The target is the nucleotide exchange factor GrpE from Actinomycetota, possibly a single domain of it: MAVDKNNALEEEIKLELANSQEIKDYAEKVKTMDKGALEAELARLDDALEDAEDEMKQMIRQTGVHVYAVQIEASRDEFEREKARISEKKRLVNEAL

The starting binder is a nanobody of 125 residues: QVQLVESGGGVVQTGDSLMLSCTVSGHDFNPKVMGWFRQTPRKQREFVAAILDSGDSTIYGNSVKGRFTVSRDNAKNMVYLRMNSLKPEDTAVYFCAVSRFWIPNVENPKSYRYWGQGTQVTVSS

The two are predicted to dock like this:
Amino acid sequence: MAVDKNNALEEEIKLELANSQEIKDYAEKVKTMDKGALEAELARLDDALEDAEDEMKQMIRQTGVHVYAVQIEASRDEFEREKARISEKKRLVNEAL
Amino acid sequence: QVQLVESGGGVVQTGDSLMLSCTVSGHDFNPKVMGWFRQTPRKQREFVAAILDSGDSTIYGNSVKGRFTVSRDNAKNMVYLRMNSLKPEDTAVYFCAVSRFWIPNVENPKSYRYWGQGTQVTVSS
């Protein structure tokens, strides 16, 4: 049961990335960047991940109200998607360096 | 990085309609929740409306329910607020706000990490 849910989300994310026009366009963009731009982009992606992590922490600390498990799980799924997108973009940038 | 820019504010008469727009710019950013808030000088920001990524779920503040409509265009990364039957009480600076994640209380301004600078709406008697 729990293992099936984790596998299902992981497989869903893999499919989303494989079919993502955003990632395909990004891959072409990265090919046109010089070394300085690639290094700056890697730093930007690290900052974007940190910002997403901080936003998730802020959501969990919502003022004055219990956060229900269903709402937390939906946000975790979105966070996992965001992490996967950033990780794939970092992979593409590192490949070009 | 992430920037929100409101537009469409202005001076209108009681009973008029107005449509506000907010453009969300920045790479790697597809907000799950987009919302509108408003503020007058002596008050905290008041919740106006919010819409989820799906487009099917909209939430409205009690003072605007039935008069205002929120919508979004995910392809353009924009959120809109159509304001009908405007009253002097609707005079405020209107802000768009977005969250990358689903948030448990869309009416709480502190739940949103990214904010625009605001656009003034003034409704004359």

The site is mostly helical and rich in acidic residues, and the nanobody meets it chiefly through its third binding loop, CDR3. The binder's Arg100 forms salt bridges with the target's Asp51, Glu55 and Glu82, while the binder's Phe101 lies against the target's Glu55, Met56, Ser75 and Phe79. Later residues of the loop reach the target's Gln58 and Gln62, and Asp28 in CDR1 pairs with the target's Arg44 and Lys89.

All structures and outcomes here are computed rather than measured, with each effect judged by comparing predicted interfaces. Every candidate makes substitutions in the binder and is compared with its parent, the running best, which at first is the starting design.

## Candidate 1: positions 101, 111 and 113

The variant with glycine in place of Phe101, valine in place of Ser111 and isoleucine in place of Arg113 is expected to bind more weakly than the running best. It gives up the aromatic ring, the hydroxyl of a serine bonded to the target's Gln62, and the charge that pairs with the target's Asp51. No reliable arrangement of the complex emerges, and these losses cannot be weighed separately. The starting design stays.

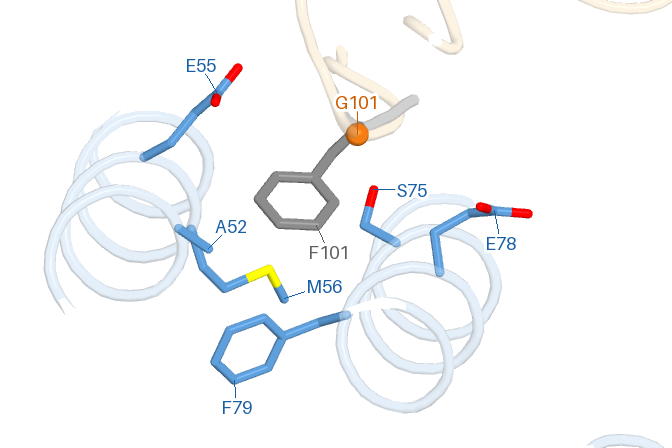
Glycine in place of Phe101, overlaid on the earlier pose near the target's Met56, Ser75 and Phe79, with the old side chain gray, the new residue orange and target residues blue. Dashes in these pictures mark polar contacts in a single prediction; the description keeps to bonds found in a majority of the models.

## Candidate 2: position 33

With phenylalanine in place of Val33, the modelled complex holds together about as tightly as the running best. Neither residue keeps a lasting contact with the target, so the added bulk in CDR1 probably has nothing to engage. Valine stays.

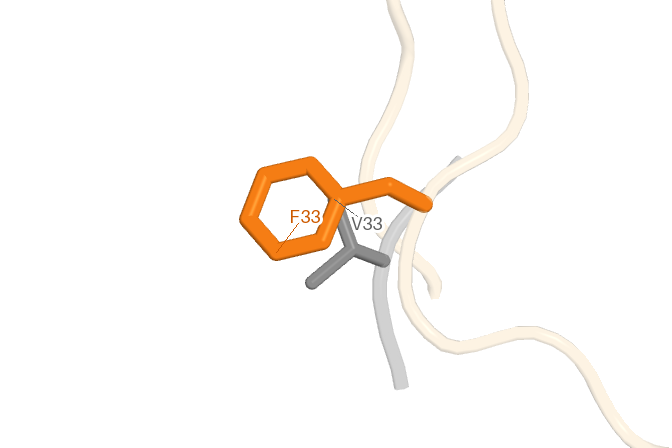
Phenylalanine in place of Val33, with no target residue near enough to draw.

## Candidate 3: positions 28, 100 and 104

Putting leucine in place of Asp28, lysine in place of Arg100 and phenylalanine in place of Pro104 weakens predicted binding. Leucine cannot form salt bridges with the target's Arg44 and Lys89. Lysine keeps the positive charge but lacks arginine's broad head, which can engage several carboxylates, and phenylalanine adds bulk where proline rests on the target's Gln62. Any of these could matter, but the variant's placement is uncertain. None is kept.

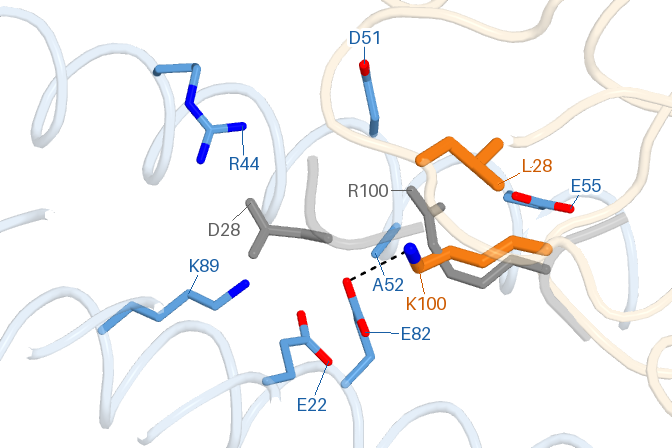
Lysine in place of Arg100 and leucine in place of Asp28, with the target's Arg44, Asp51, Glu55, Glu82 and Lys89.

## Candidate 4: positions 104, 110 and 112

All told, the variant with alanine in place of Pro104, valine in place of Lys110 and aspartate in place of Tyr112 is predicted to bind more weakly. In the parent, Pro104 touches the target's Gln62, Lys110 has a backbone hydrogen bond with the target's Gln58, and Tyr112 has no regular partner. The variant has no dependable pose, so a loosened loop or repulsion from the acidic site are only possibilities. It is set aside.

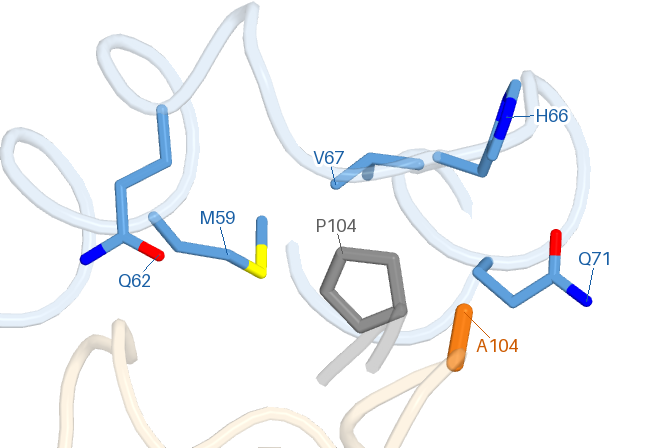
Alanine in place of Pro104, near the target's Met59, Gln62 and Gln71.

## Candidate 5: position 111

The variant with leucine in place of Ser111 is expected to bind more strongly than the running best. Serine hydrogen-bonds to the target's Gln62, whereas leucine nestles against both Gln62 and Thr63. Polar residues have carbon surfaces too, and covering them may be worth more than a hydrogen bond that water can replace.

Elsewhere, the binder's His27 gains a hydrogen bond to the target's Arg44, and its Ile103 meets the target's Met59. The binder's Lys110 trades its backbone bond with Gln58 for contact with Gln62, while its Trp102 leaves the target's Gln71. Leu111 is carried forward.

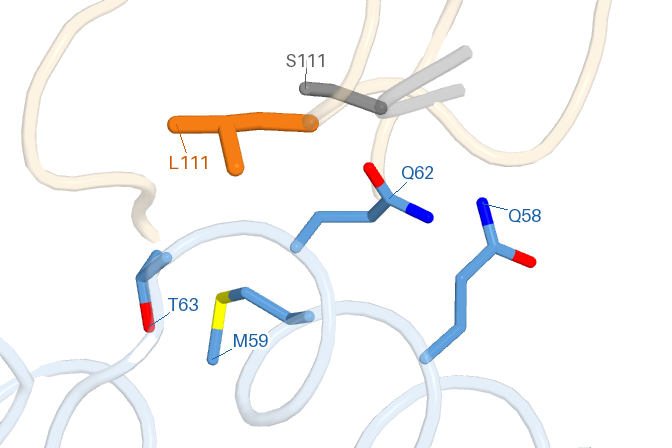
Leucine in place of Ser111, with the target's Gln58, Met59, Gln62 and Thr63.

## Candidate 6: position 99

With asparagine in place of Ser99, the complex is predicted to be less tight than the running best. Serine only grazes the target's Glu55 at this stage, and the variant cannot be placed with confidence, so the contacts leave the result unexplained. There may be little room for a larger side chain. Serine stays.

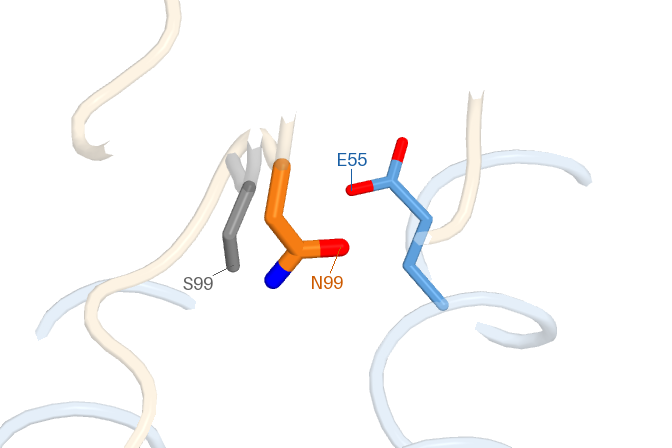
Asparagine in place of Ser99, beside the target's Glu55.

## Candidate 7: position 103

Leucine in place of Ile103 improves predicted binding. Both isomers lie against the target's Met59, and the differences appear around them. The binder's Ser99 hydrogen-bonds to the target's Glu55 and its Tyr112 gains a backbone bond with Gln58, although its Pro104 loses touch with Thr63. Moving the side chain's branch away from the backbone may let the loop settle more comfortably. Leu103 joins Leu111 in the running best.

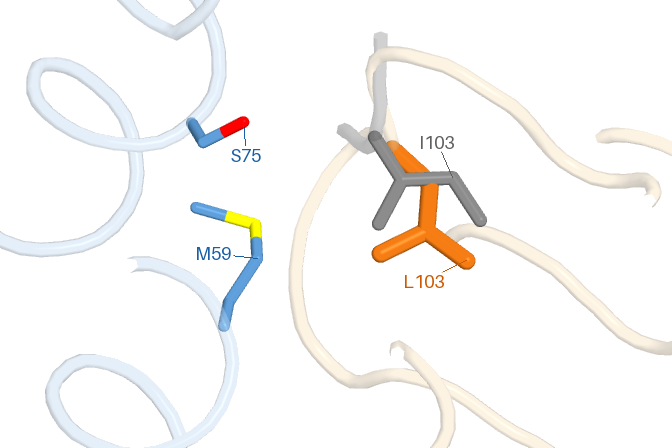
Leucine in place of Ile103, with the target's Met59 and Ser75.

## Candidate 8: position 101

Overall, the variant with methionine in place of Phe101 is computed to bind far more weakly. In the running best, the ring sits among the target's Glu55, Met56, Ser75, Glu78 and Phe79, but with methionine no convincing pose is found. Hydrophobicity alone seems insufficient, perhaps because a flexible chain cannot fill the space as a flat, rigid ring does. Phenylalanine stays.

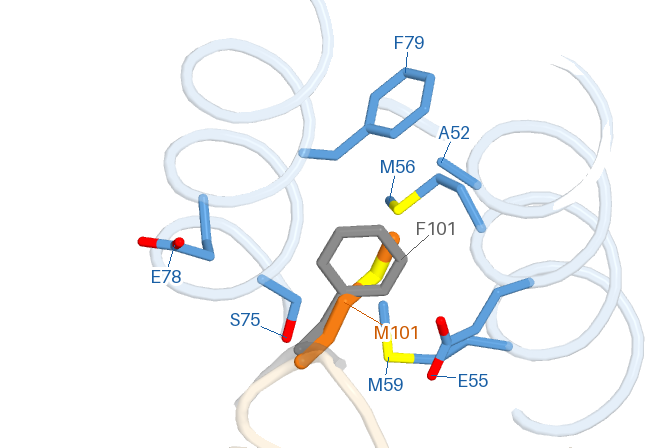
Methionine in place of Phe101, among the target's Glu55, Met56, Ser75 and Phe79.

## Candidate 9: position 112

The variant with methionine in place of Tyr112 is expected to show weaker binding than the running best. The backbone hydrogen bond with the target's Gln58 fades to a glancing contact. The binder's Arg113 also stops resting against Gln58, though its Leu111 gains contact with the target's Met59. Since the lost bond involves backbone, tyrosine may help indirectly by supporting the loop's shape. It is retained.

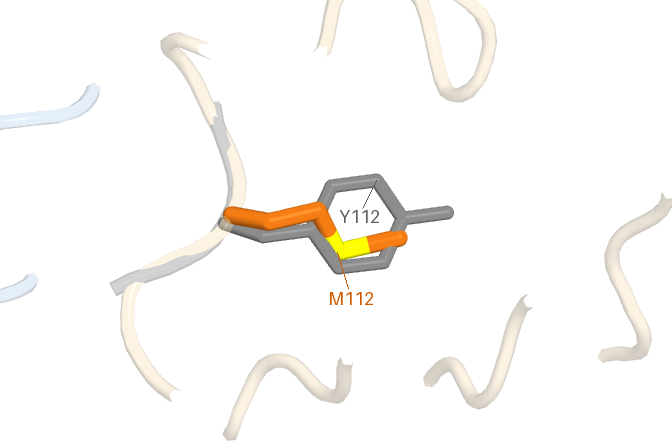
Methionine in place of Tyr112, with no target residue within drawing range.

## Candidate 10: position 101

With glutamine in place of Phe101, the predicted complex is much less tight than the running best. No trustworthy pose shows where glutamine goes, but a flexible, polar side chain is probably a poor partner for the target's Met56 and Phe79, which the ring covers. The running best is unchanged.

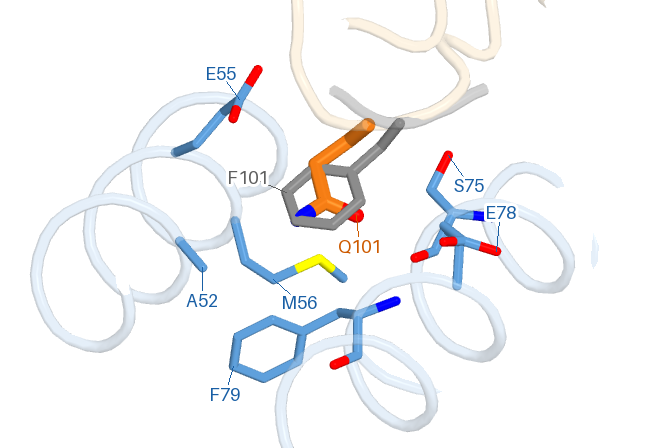
Glutamine in place of Phe101, with the target's Met56, Ser75, Glu78 and Phe79.

## Candidate 11: position 110

Serine in place of Lys110 has essentially no effect on predicted binding. Both residues touch the target's Gln62, which suggests that this contact needs neither lysine's length nor its charge. Lysine stays.

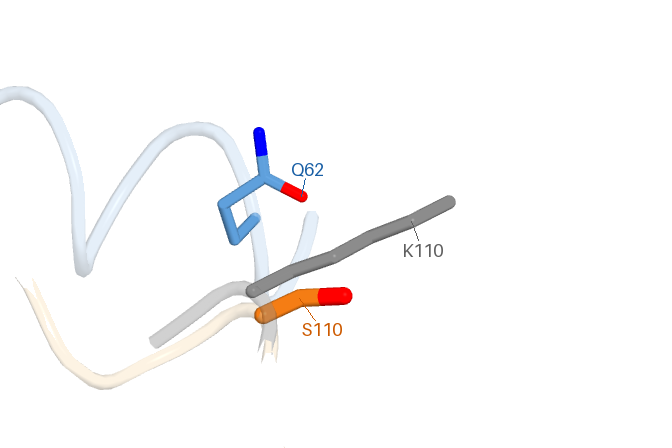
Serine in place of Lys110, beside the target's Gln62.

## Candidate 12: positions 54, 57 and 101

Taken together, aspartate in place of Ser54, threonine in place of Ser57 and methionine in place of Phe101 make predicted binding far weaker. The two CDR2 serines have no persistent target contacts, and the variant's position is unresolved. Losing the ring is the likeliest cause, since Met101 alone produces a large drop. All three are discarded.

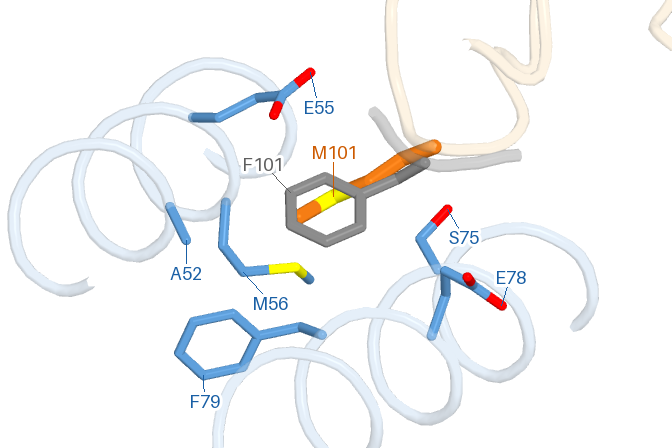
Methionine in place of Phe101, near the target's Glu55, Met56, Glu78 and Phe79.

## Candidate 13: position 101

The variant with asparagine in place of Phe101 is expected to bind much more weakly than the running best. Asparagine hydrogen-bonds to the backbone of the target's Ser75 and touches Ser75 and Glu78, but no longer reaches Glu55, Met56 or Phe79. The binder's Arg100 also loses its salt bridge with Glu55 and its contact with Ala52, while its Trp102 shifts from the target's Ala74 to Glu78. A new hydrogen bond apparently cannot repay what leaves with the ring. Phenylalanine stays.

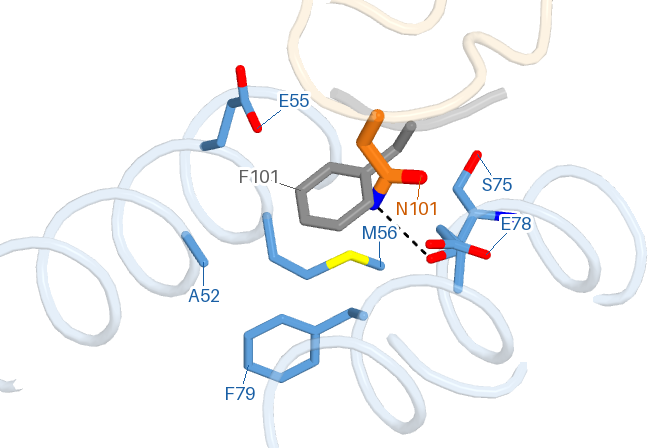
Asparagine in place of Phe101, with the target's Met56, Ser75, Glu78 and Phe79.

## Candidate 14: positions 28, 100 and 101

With glutamate in place of Asp28, tyrosine in place of Arg100 and tyrosine in place of Phe101, the modelled complex is far less tight than the running best. Glutamate lengthens the acid that meets the target's Arg44 and Lys89. Tyr100 removes the charge paired with the target's Glu55, and Tyr101 adds a hydroxyl to a closely surrounded ring. Without a reliable pose or separate trials of each, the cause remains open. None is adopted.

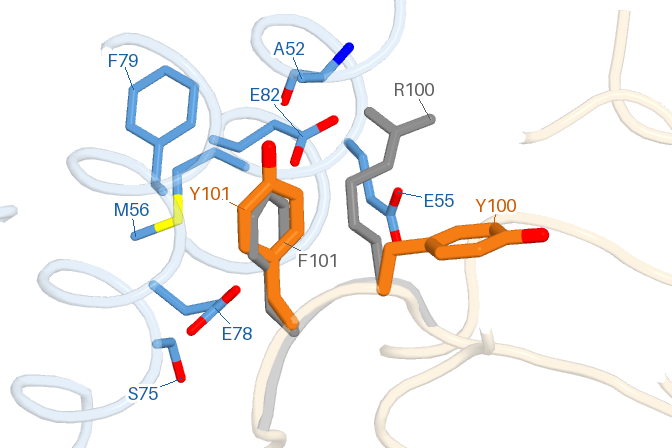
Tyrosines in place of Arg100 and Phe101, overlaid on the earlier pose near the target's Glu55, Met56, Phe79 and Glu82.

## Candidate 15: positions 32, 112 and 114

Putting histidine in place of Lys32, asparagine in place of Tyr112 and asparagine in place of Tyr114 greatly weakens predicted binding. Position 32 loses the target's Glu78, and position 112 its backbone bond with Gln58. Asn114 still hydrogen-bonds to the target's Glu55 but does not lie against it as tyrosine does.

The binder's His27 and Arg113 also lose hydrogen bonds and its Pro104 leaves the target's Ile72, though its Arg100 gains contact with Asp51 and Glu55. This widespread change cannot be pinned on one substitution, and the running best stands.

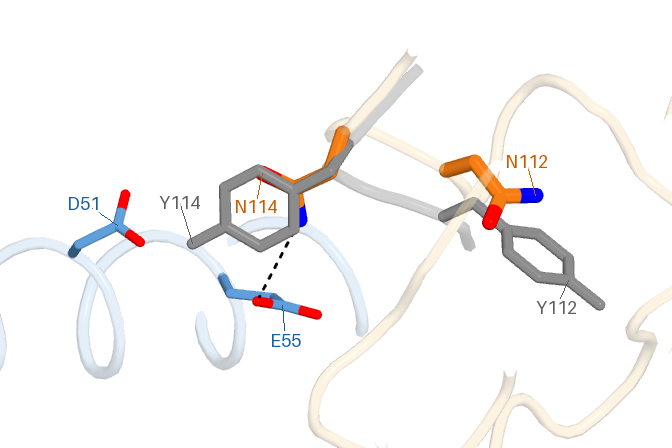
Asparagines in place of Tyr112 and Tyr114, with the target's Asp51 and Glu55.

## Candidate 16: position 57

On balance, the variant with threonine in place of Ser57 is predicted to bind much as before. Neither residue engages the target consistently, which fits the idea that this substitution is a bystander in candidate 12. Serine stays.

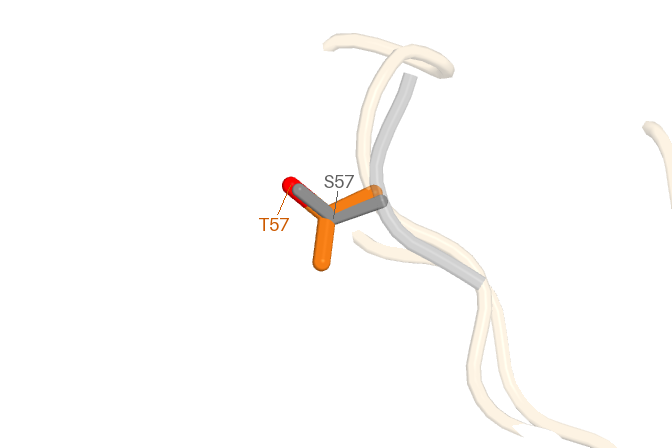
Threonine in place of Ser57, with no target residue close enough to show.

## Candidate 17: positions 54, 102 and 107

The variant with proline in place of Ser54, threonine in place of Trp102 and valine in place of Glu107 is expected to bind more strongly than the running best. Threonine gives up tryptophan's contact with the target's Ala74, keeps the backbone bond with Ser75, and adds backbone and side-chain hydrogen bonding with Glu78. The binder's Arg100 also settles against the target's Glu55.

A small hydroxyl donor suits a carboxylate, making Thr102 a plausible contributor. However, binder positions 54 and 107, which lack stable target contacts before and after, could influence loop shape. The credit belongs to the set, and all three are carried forward.

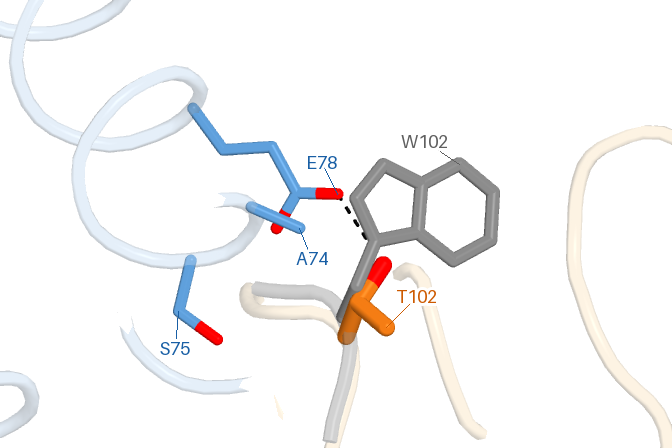
Threonine in place of Trp102, with the target's Ala74, Ser75 and Glu78.

## Candidate 18: position 114

With histidine in place of Tyr114, the complex is predicted to be about as tight as the running best. Histidine hydrogen-bonds to the target's Asp51 as well as Glu55, but lacks tyrosine's close fit against Glu55. The binder's Arg100 swaps a salt bridge with Glu82 for one with Asp51, its His27 gains a backbone bond with Arg44, and its Arg113 lets go of Gln58. Gains and losses appear to cancel, and tyrosine stays.

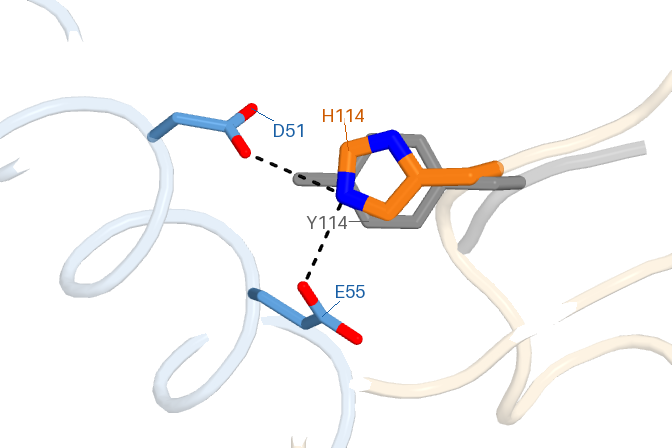
Histidine in place of Tyr114, beside the target's Asp51 and Glu55.

## The resulting design

The best design overall is candidate 17, which carries Pro54, Thr102, Leu103, Val107 and Leu111. It is predicted to bind far better than the start, with moderate confidence in the modelled interface.

Its sequence is: QVQLVESGGGVVQTGDSLMLSCTVSGHDFNPKVMGWFRQTPRKQREFVAAILDPGDSTIYGNSVKGRFTVSRDNAKNMVYLRMNSLKPEDTAVYFCAVSRFTLPNVVNPKLYRYWGQGTQVTVSS

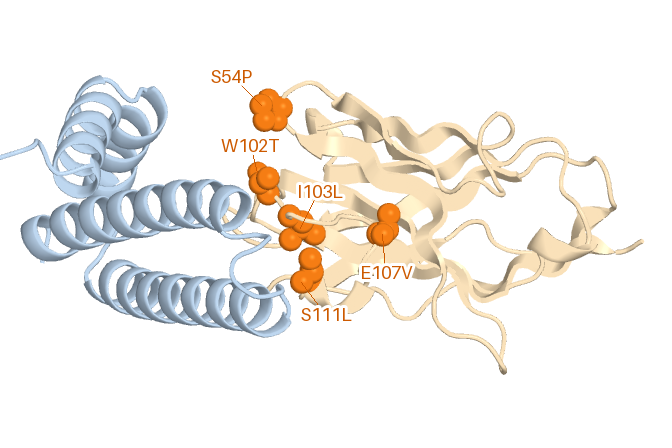
The whole final complex, with the target pale blue, the binder pale orange and the side chains that differ from the start as orange spheres.

The predictions favor a binder anchored by phenylalanine at position 101, against the target's Met56 and Phe79. Around it, the acidic surface is met by positive charges and hydrogen-bond donors: the binder's Arg100 pairs with Glu55 and Glu82, its Arg113 with Asp54, and its Ser99 and Tyr114 bond to Glu55. The binder's Asp28 complements the target's basic Arg44 and Lys89. These charged binder residues are only ever changed in combination, so their individual worth is uncertain.

The clearest predicted gains come from leucine at 111, against the target's Gln62 and Thr63, and leucine at 103, although its contact with Met59 is not evident in the final model. A small donor at 102 facing the target's Glu78 is favored in company with Pro54 and Val107. Binder positions 33, 57 and 110 tolerate the single substitutions tried, and 114 accepts histidine.

Above all, the predictions advise against replacing Phe101 with a flexible or polar side chain. They also disfavor asparagine at 99, methionine at 112, and combinations that strip away salt bridges or the tyrosine rings at the end of CDR3.